# Tuning an antibody against a toxin domain from Burkholderiales

The target, a restriction endonuclease fold toxin 5 domain-containing protein: MSEEARAYQARVSGFPPGAEWNYAGVDFDGFRSSECLLLEAKARYDQFFDEFDVPEDWWKGDQPLMAEANRQSLAAQPMPPTQLHWYFMQPVSYSYFSRIFAAMRLPIQTYYYP

The starting antibody Fv: VH: QVQLVQSGAEVKKPGESVKVSCKASGYTFEDRSLHWVRQAPGQGLEWMGWITPEKGKIQYNEKFKGRVTITADKSTSTAYMELSSLRSEDTAVYYCARFGVLGTYWGQGTTVTVSS VL: DIQMTQSPSSLSASVGDRVTITCKASQNDNKRRAWYQQKPGKAPKLLISSASILQSGVPSRFSGSGSGTDFTLTISSLQPEDFATYFCQQFYNKRITFGQGTKVEIK

Co-folded model of the target and the binder:
């Protein structure tokens, strides 16, 4: 994990850099108890997309990302009262994964947060 | 809302140059490639090239290489396409566009007429 | 250079007809294919991306498919507002190629 990714996770979560929250055996980037909110932060993912907004053919990181999204969705149940937010630093990856999460009906609210 | 607003129509003589601007709003200009496409009257779409403003990466259609210059000004979120040594067959509507599978946005088009 | 051939160049059809437009590209890359509709005096409008993904607000009578180097746009039941020119697009090797266009006219 890059230094930029650690800093972004800390900015989104309010946690010290590198700190995570384990919930039901699954790691999340953060938690806000007052909102029953579990958080995930994805920093600079647009570098893996080409000039036509398609993931580069050599990039395979989308598979573990989707596996993480599925694991977190299951671990966060029941929802309500729990909420699961994913924050994307960059716009292409935000739009790409937001569309997939919606199509798969994952219970994840996504945000573009640069 | 993503918007691409182009400069106004131009009338030119053969041998002159034209420079068309495209001001972007509603997204982070430097993060996305911007394309230029032209369409002669009654004809199809012809891709001219693209620029990625952050890194200054440029790709040209070889048909226009040597006559076309694509630039970008990050401080004003504006891209430019300059076509030199104009000929009558360069008469066309020139579009800027942001292409992508997540959405495609076109400028309104700039009519360039080349006549003696 | 990618070679791309769109057919037919024009067609005449009646309201209610099924219309199929085909592009043949020299490369097999469905992820980076698109279809556009253009009406006179207006910029093109994106209908289909990634060969088969229908854009928001586009009627369900429009569909796309791709197989190898061929990809198609189909209008299942032509409507009066569908009389327009249609273009395919392929992004490959950092370059864009458009098909020559298909003018769909009222019979």
């Amino acid at each position: 994990m890059s230094e930029e990714a650690r800093a972004y996770q800390a900015r989104v979560s309010g946690f010290p850099p590198g700190a995570e929250w384990n919930y039901a055996g699954v790691d999340f980037d953060g938690f806000r108890s007052s909102e029953c909110l579990l958080l995930e932060a994805k920093a600079r993912y647009d570098q893996f997309f080409d000039e036509f907004d398609v993931p580069e053919d050599w990039w395979k990181g989308d598979q573990p990302l989707m596996a993480e999204a599925n694991r977190q969705s299951l671990a966060a149940q029941p929802m309500p009262p729990t909420q699961l937010h994913w924050y994307f630093m960059q716009p292409v990856s935000y739009s790409y994964f937001s569309r997939i999460f919606a199509a798969m009906r994952l219970p994840i609210q996504t945000y573009y947060y640069p | 809302q993503v918007q691409l607003v182009q400069s106004g129509a131009e009338v030119k003589k053969p041998g002159e140059s034209v420079k068309v601007s495209c001001k972007a709003s509603g997204y982070t200009f430097e993060d996305r490639s911007l394309h230029w496409v032209r369409q002669a009257p009654g004809q199809g779409l012809e891709w001219m090239g693209w620029i990625t403003p952050e890194k200054g990466k440029i790709q040209y259609n070889e048909k226009f290489k040597g006559r076309v210059t694509i630039t970008a000004d990050k401080s004003t979120s504006t891209a430019y396409m300059e076509l030199s040594s104009l000929r009558s067959e360069d008469t066309a509507v020139y579009y800027c566009a942001r292409f992508g599978v997540l959405g495609t946005y076109w400028g309104q088009g700039t009519t360039v007429t080349v006549s003696s | 250079d990618i070679q791309m051939t769109q057919s037919p160049s024009s067609l005449s059809a009646s309201v209610g007809d099924r219309v199929t437009i085909t592009c043949k590209a020299s490369q097999n890359d469905n992820k980076r294919r698109a279809w556009y509709q253009q009406k006179p005096g207006k910029a093109p409008k994106l209908l289909i991306s990634s060969a088969s993904i229908l854009q928001s607000g586009v009627p369900s009578r429009f569909s796309g498919s791709g197989s190898g180097t061929d990809f198609t746009l189909t209008i299942s039941s032509l409507q009066p507002e569908d009389f327009a020119t249609y273009f395919c697009q392929q992004f490959y090797n950092k370059r864009i190629t458009f098909g020559q266009g298909t003018k769909v006219e009222i019979k």

The site centers on a largely acidic target loop running from Phe49 to Asp57, beside a helix carrying Val92, Tyr96 and Arg99. Antibody residues are marked heavy-chain or light-chain and numbered sequentially along each chain; all others are the target's. Every structure and binding effect here comes from prediction rather than experiment. Each trial is compared with the running best, which changes only where stated.

## Around target Glu51 and Phe52

Heavy-chain S33D with light-chain F91Y is a large predicted loss for binding. The serine originally hydrogen-bonds to the Glu51 backbone, and the phenylalanine rests against Glu51 and Phe52. The variant cannot be placed reliably. Aspartate may repel Glu51, but the two mutations' effects cannot be separated.

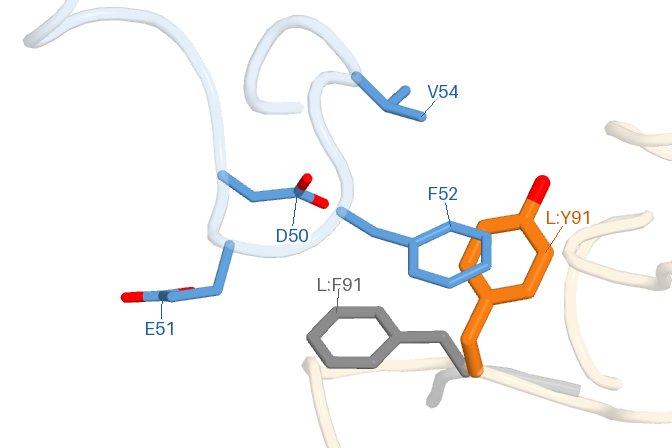
Light-chain F91Y overlaid on the earlier pose near Asp50, Glu51, Phe52 and Val54, with the old side chain gray, the new orange and target residues blue. Throughout, dashed lines are the polar contacts of just the one model drawn; the description keeps to bonds found in a majority of the models.

As for heavy-chain F99L in CDR-H3, the binder is predicted to end up binding much better. Leucine keeps the contact with Phe52, and heavy-chain His35 gains a hydrogen bond to the Glu51 backbone. The smaller hydrophobic side chain may let the loop seat better. This becomes the running best.

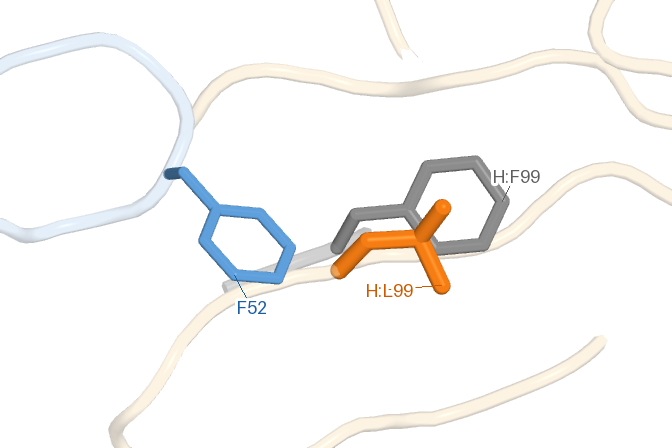
Heavy-chain F99L beside target Phe52.

With light-chain I96T in place, predicted binding is weaker. Threonine meets Phe52 more fully than isoleucine does, but heavy-chain Leu99, heavy-chain Val101 and light-chain Gln89 lose their packing against that ring. A polar group may unsettle this pocket.

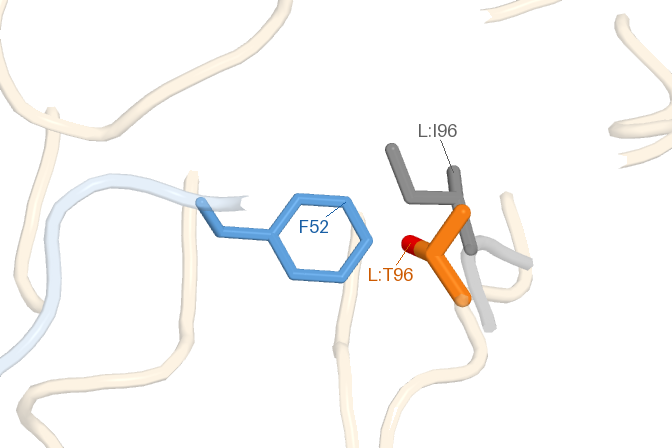
Light-chain I96T beside target Phe52.

## The target helix and Arg44

The model says heavy-chain L102F strengthens the interface. Phenylalanine gives up Asp53 but keeps Val92, Ser95, Tyr96 and Arg99, a surface that plausibly suits a broad ring. Heavy-chain Asp31 gains a salt bridge to Arg44, and heavy-chain Arg32 gains hydrogen bonds to the Asp46 and Asp50 backbones. The mutation is carried forward.

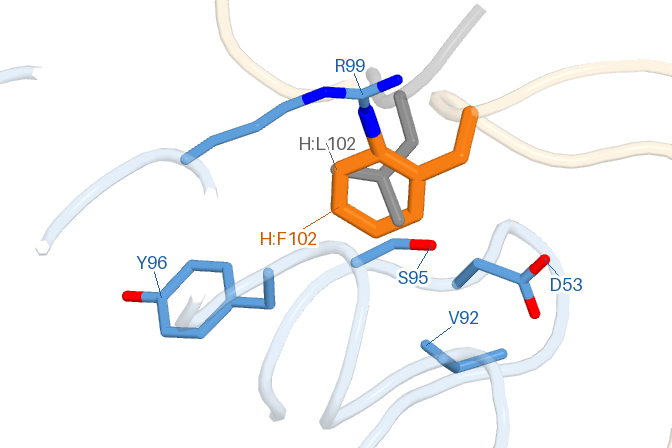
Heavy-chain L102F with target Asp53, Val92, Ser95, Tyr96 and Arg99.

In CDR-H1, heavy-chain D31Y leaves predicted binding about as it is. The Arg44 salt bridge disappears and tyrosine finds no lasting partner, so that bridge seems dispensable.

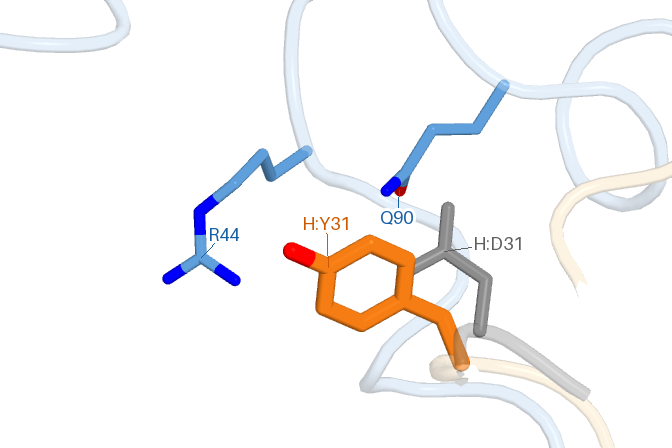
Heavy-chain D31Y near target Arg44 and Gln90.

## Along the acidic loop

Taken on its own, heavy-chain W50R appears to disfavor binding in the model. Arginine lies against Glu51, as tryptophan does, and adds a salt bridge. However, heavy-chain Arg32 and Ser33 lose hydrogen bonds to the target backbone, which may outweigh the new charge pair.

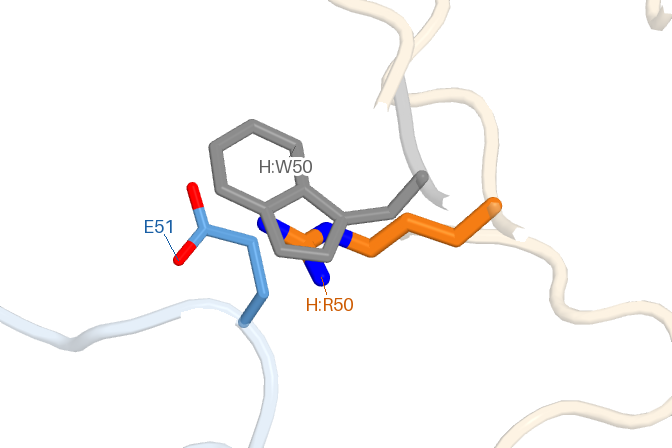
Heavy-chain W50R beside target Glu51.

Heavy-chain V101I is predicted to be binding-neutral. Both residues touch Phe52, Asp53 and Val54 and form a backbone-to-backbone hydrogen bond with Phe52. The extra carbon reaches nothing new.

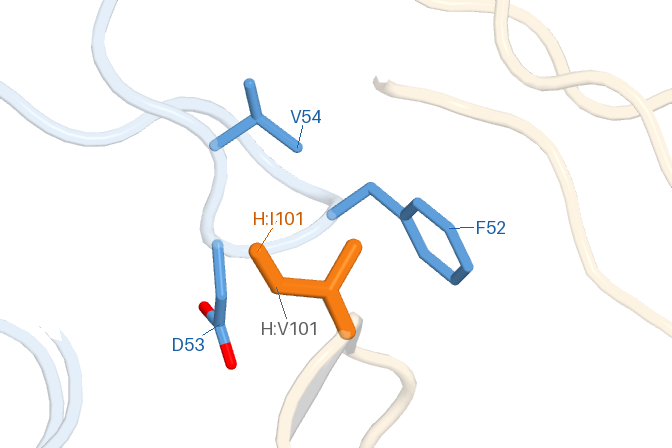
Heavy-chain V101I with target Phe52, Asp53 and Val54.

As for heavy-chain L99W, the binder is expected to bind far worse. Leucine nestles against Phe52, whereas the tryptophan variant has no dependable placement. Its double ring is probably too bulky.

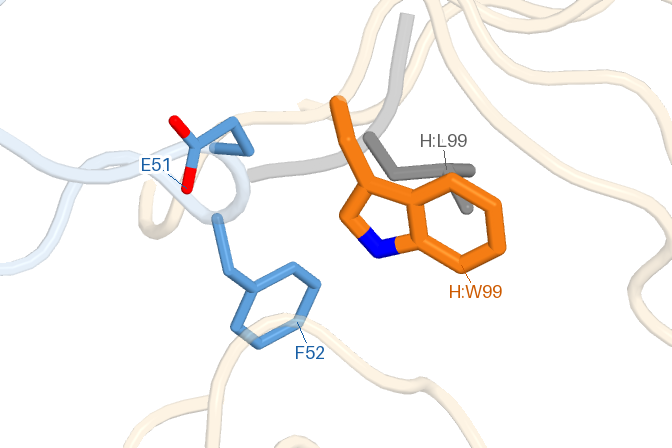
Heavy-chain L99W overlaid on the earlier pose, near target Glu51 and Phe52.

With heavy-chain L99Q in place, predicted binding is much weaker. Again the model cannot settle on a complex. Glutamine is close to leucine in size, suggesting that the contact with Phe52 also needs to be nonpolar.

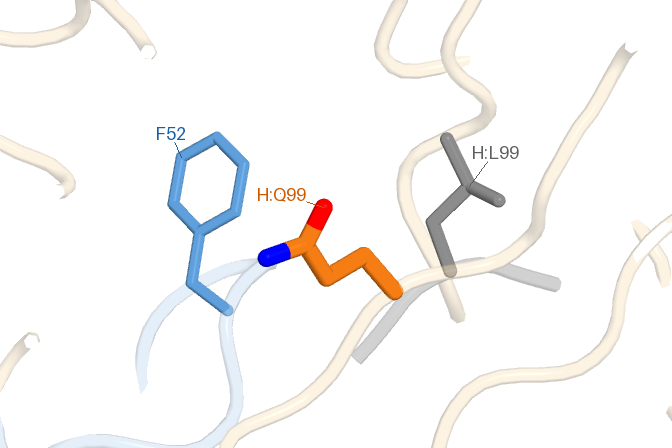
Heavy-chain L99Q beside target Phe52.

The model says light-chain R32K with light-chain F91Y greatly weakens the interface. Lysine keeps arginine's salt bridges to Asp50 and Asp57 but drops its hydrogen bond to the Pro55 backbone. Tyrosine hydrogen-bonds to Asp50 but leaves Glu51, and heavy-chain His35 loses its bond to the Glu51 backbone. Either mutation could be responsible.

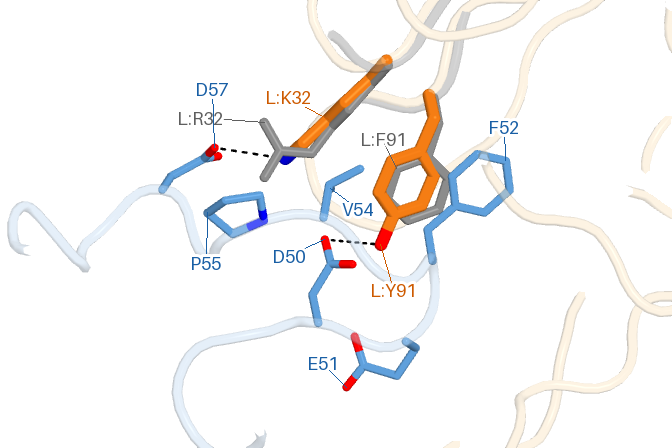
Light-chain R32K and F91Y, with the old binder overlaid on the new pose, near target Asp50, Glu51, Phe52, Pro55 and Asp57.

In CDR-H3, heavy-chain G100L weakens predicted binding. Glycine only grazes Phe52 and Asp53, while leucine presses on both. The binder shifts, losing the bonds from heavy-chain Asp31 and Arg32 to Arg44, Asp46 and Asp50. There seems to be little room for a side chain.

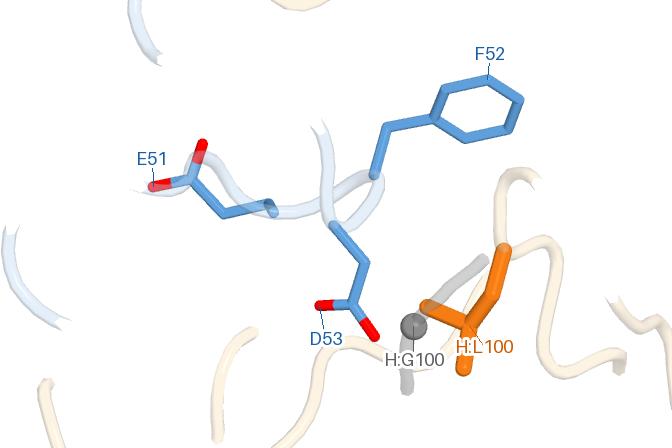
Heavy-chain G100L with target Glu51, Phe52 and Asp53.

Taken on its own, heavy-chain L99Y appears to strongly disfavor binding in the model. Leucine's contact with Phe52 gives way to an uncertain pose. Tyrosine is both larger and more polar, consistent with a tight, hydrophobic pocket.

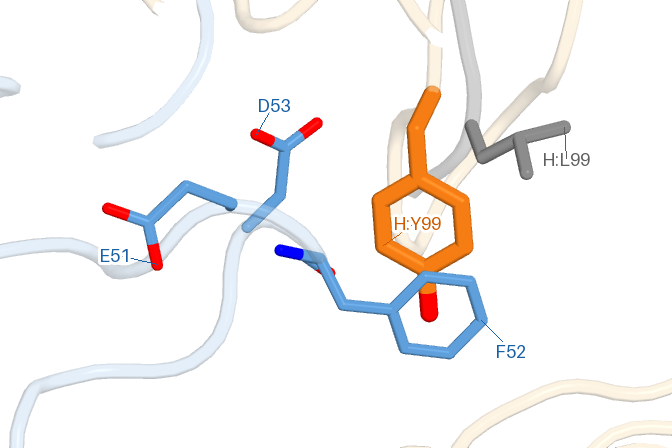
Heavy-chain L99Y overlaid on the earlier pose, near target Glu51, Phe52 and Asp53.

Light-chain F91W is a large predicted loss for binding. Tryptophan keeps phenylalanine's contacts with Asp50, Glu51 and Phe52 and adds a hydrogen bond to Asp50, while heavy-chain Asp31 and Arg32 let go of Arg44 and Asp46. Its bulk may displace the loop, though these contacts hardly explain so large a drop.

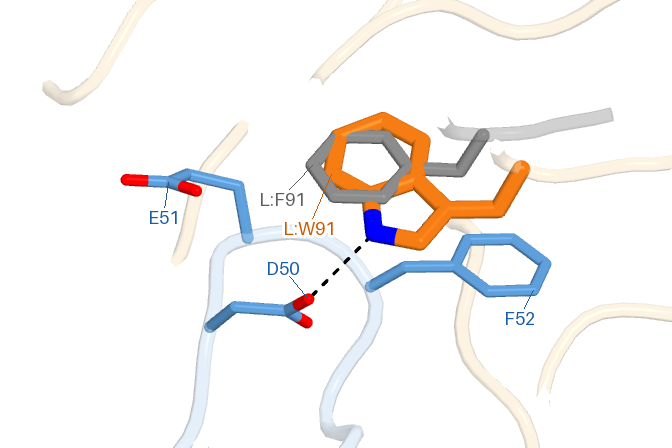
Light-chain F91W with target Asp50, Glu51 and Phe52.

## CDR-H1 and CDR-L3

As for heavy-chain R32Q with light-chain Q89D, the binder is predicted to end up binding far worse. Arginine's bonds to Asp46, Asp50 and Asp53 and its contact with Val92 vanish, as does the original glutamine's contact with Phe52. Neither replacement engages the target steadily. Added negative charge may suit this acidic loop poorly, but neither mutation is isolated.

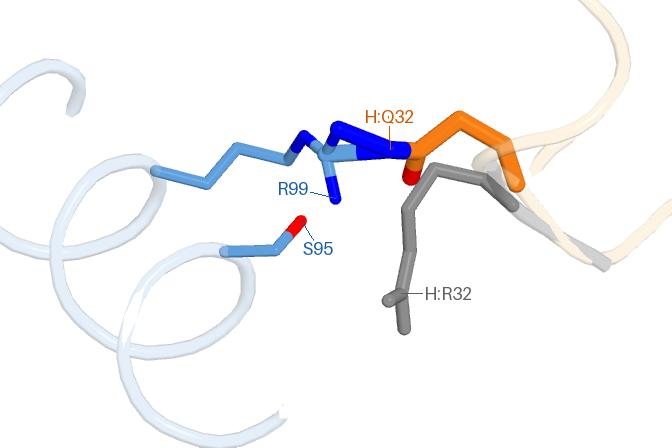
Heavy-chain R32Q, with the old binder overlaid on the new pose, near target Ser95 and Arg99.

With heavy-chain D31Y and light-chain F91S in place, predicted binding is weaker. Tyrosine trades the Arg44 salt bridge for contact with Gln90 and Pro91. Serine stays against Phe52 and hydrogen-bonds to Glu51 but no longer reaches Asp50. Heavy-chain Arg32 and Ser33 lose their hydrogen bonds to the target backbone, which may account for the decline.

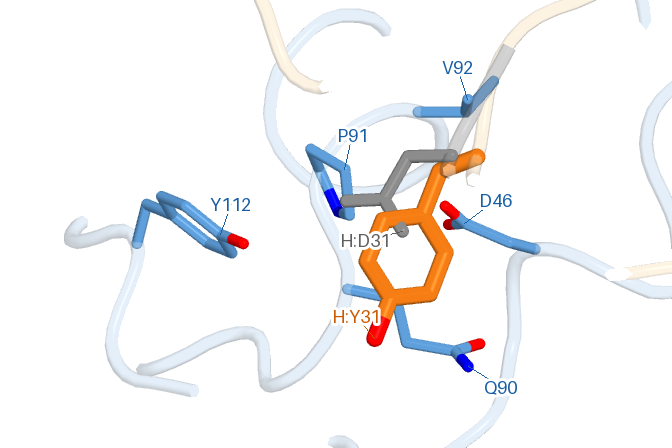
Heavy-chain D31Y, with the old binder overlaid on the new pose, near target Asp46, Gln90, Pro91, Val92 and Tyr112.

The model says light-chain K94R leaves the interface intact, with binding about unchanged. Either positive side chain forms salt bridges with Glu51 and Glu56.

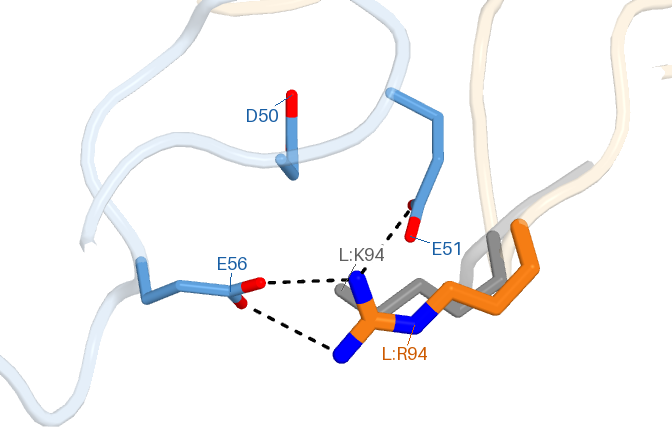
Light-chain K94R with target Asp50, Glu51 and Glu56.

In CDR-H1, heavy-chain D31Y with heavy-chain R32Y strengthens predicted binding. The old salt bridges and backbone hydrogen bonds give way to packing: heavy-chain Tyr31 lies against Gln90 and Pro91, and heavy-chain Tyr32 against Asp53, Pro91 and Val92. Heavy-chain Thr28 gains a hydrogen bond to Tyr112, and heavy-chain Lys55 one to the Phe49 backbone. The rings plausibly suit the nonpolar proline and valine. D31Y alone is neutral, so the gain seems to need R32Y, alone or in partnership. Both are carried forward.

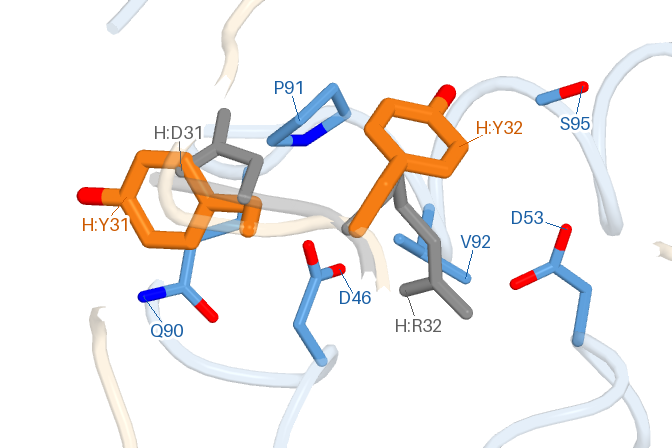
Heavy-chain R32Y and D31Y, with the old binder overlaid on the new pose, near target Asp53, Gln90, Pro91 and Val92.

Taken on its own, light-chain F91S appears to be binding-neutral in the model. Serine keeps Phe52 but gives up Asp50 and Glu51, while heavy-chain His35 now leans on Glu51. In this background the ring seems dispensable.

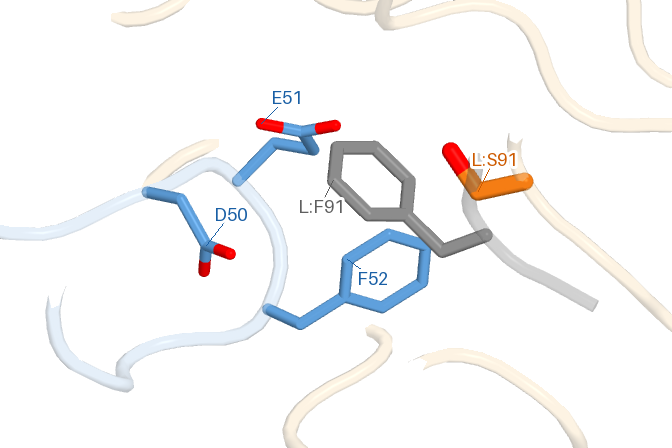
Light-chain F91S with target Asp50, Glu51 and Phe52.

## What the target wants

The best design carries heavy-chain D31Y, R32Y, F99L and L102F. Its interface is modelled with confidence, and it is predicted to bind far better than the start.

Its sequence: VH: QVQLVQSGAEVKKPGESVKVSCKASGYTFEYYSLHWVRQAPGQGLEWMGWITPEKGKIQYNEKFKGRVTITADKSTSTAYMELSSLRSEDTAVYYCARLGVFGTYWGQGTTVTVSS VL: DIQMTQSPSSLSASVGDRVTITCKASQNDNKRRAWYQQKPGKAPKLLISSASILQSGVPSRFSGSGSGTDFTLTISSLQPEDFATYFCQQFYNKRITFGQGTKVEIK

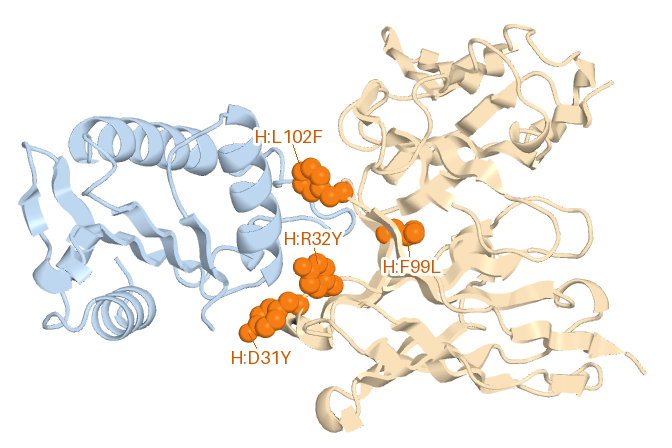
The final complex, target pale blue and binder pale orange, with side chains that differ from the start as orange spheres.

The predictions favor a snug, largely nonpolar pocket around target Phe52. Leucine is the best residue tried at heavy-chain 99, where phenylalanine does much worse and tryptophan, tyrosine and glutamine leave the complex uncertain. Beside it, they favor glycine at heavy-chain 100, valine or isoleucine at heavy-chain 101, and isoleucine over threonine at light-chain 96.

Along the helix they favor aromatic rings: phenylalanine at heavy-chain 102 against Tyr96 and Arg99, and paired tyrosines at heavy-chain 31 and 32 around Pro91. The acidic loop is met by positive charge from light-chain Lys31, light-chain Arg32 and either lysine or arginine at light-chain 94, while Glu51 also engages heavy-chain His35 and Trp50.

The predictions argue against arginine at heavy-chain 50 and extra bulk at light-chain 91. Tryptophan fares badly at the latter, as do both pairs containing tyrosine there. Both pairs that introduce aspartate beside the acidic loop also fare badly. A new salt bridge or hydrogen bond is not enough, since several variants gain one while losing contacts elsewhere and are predicted to bind worse.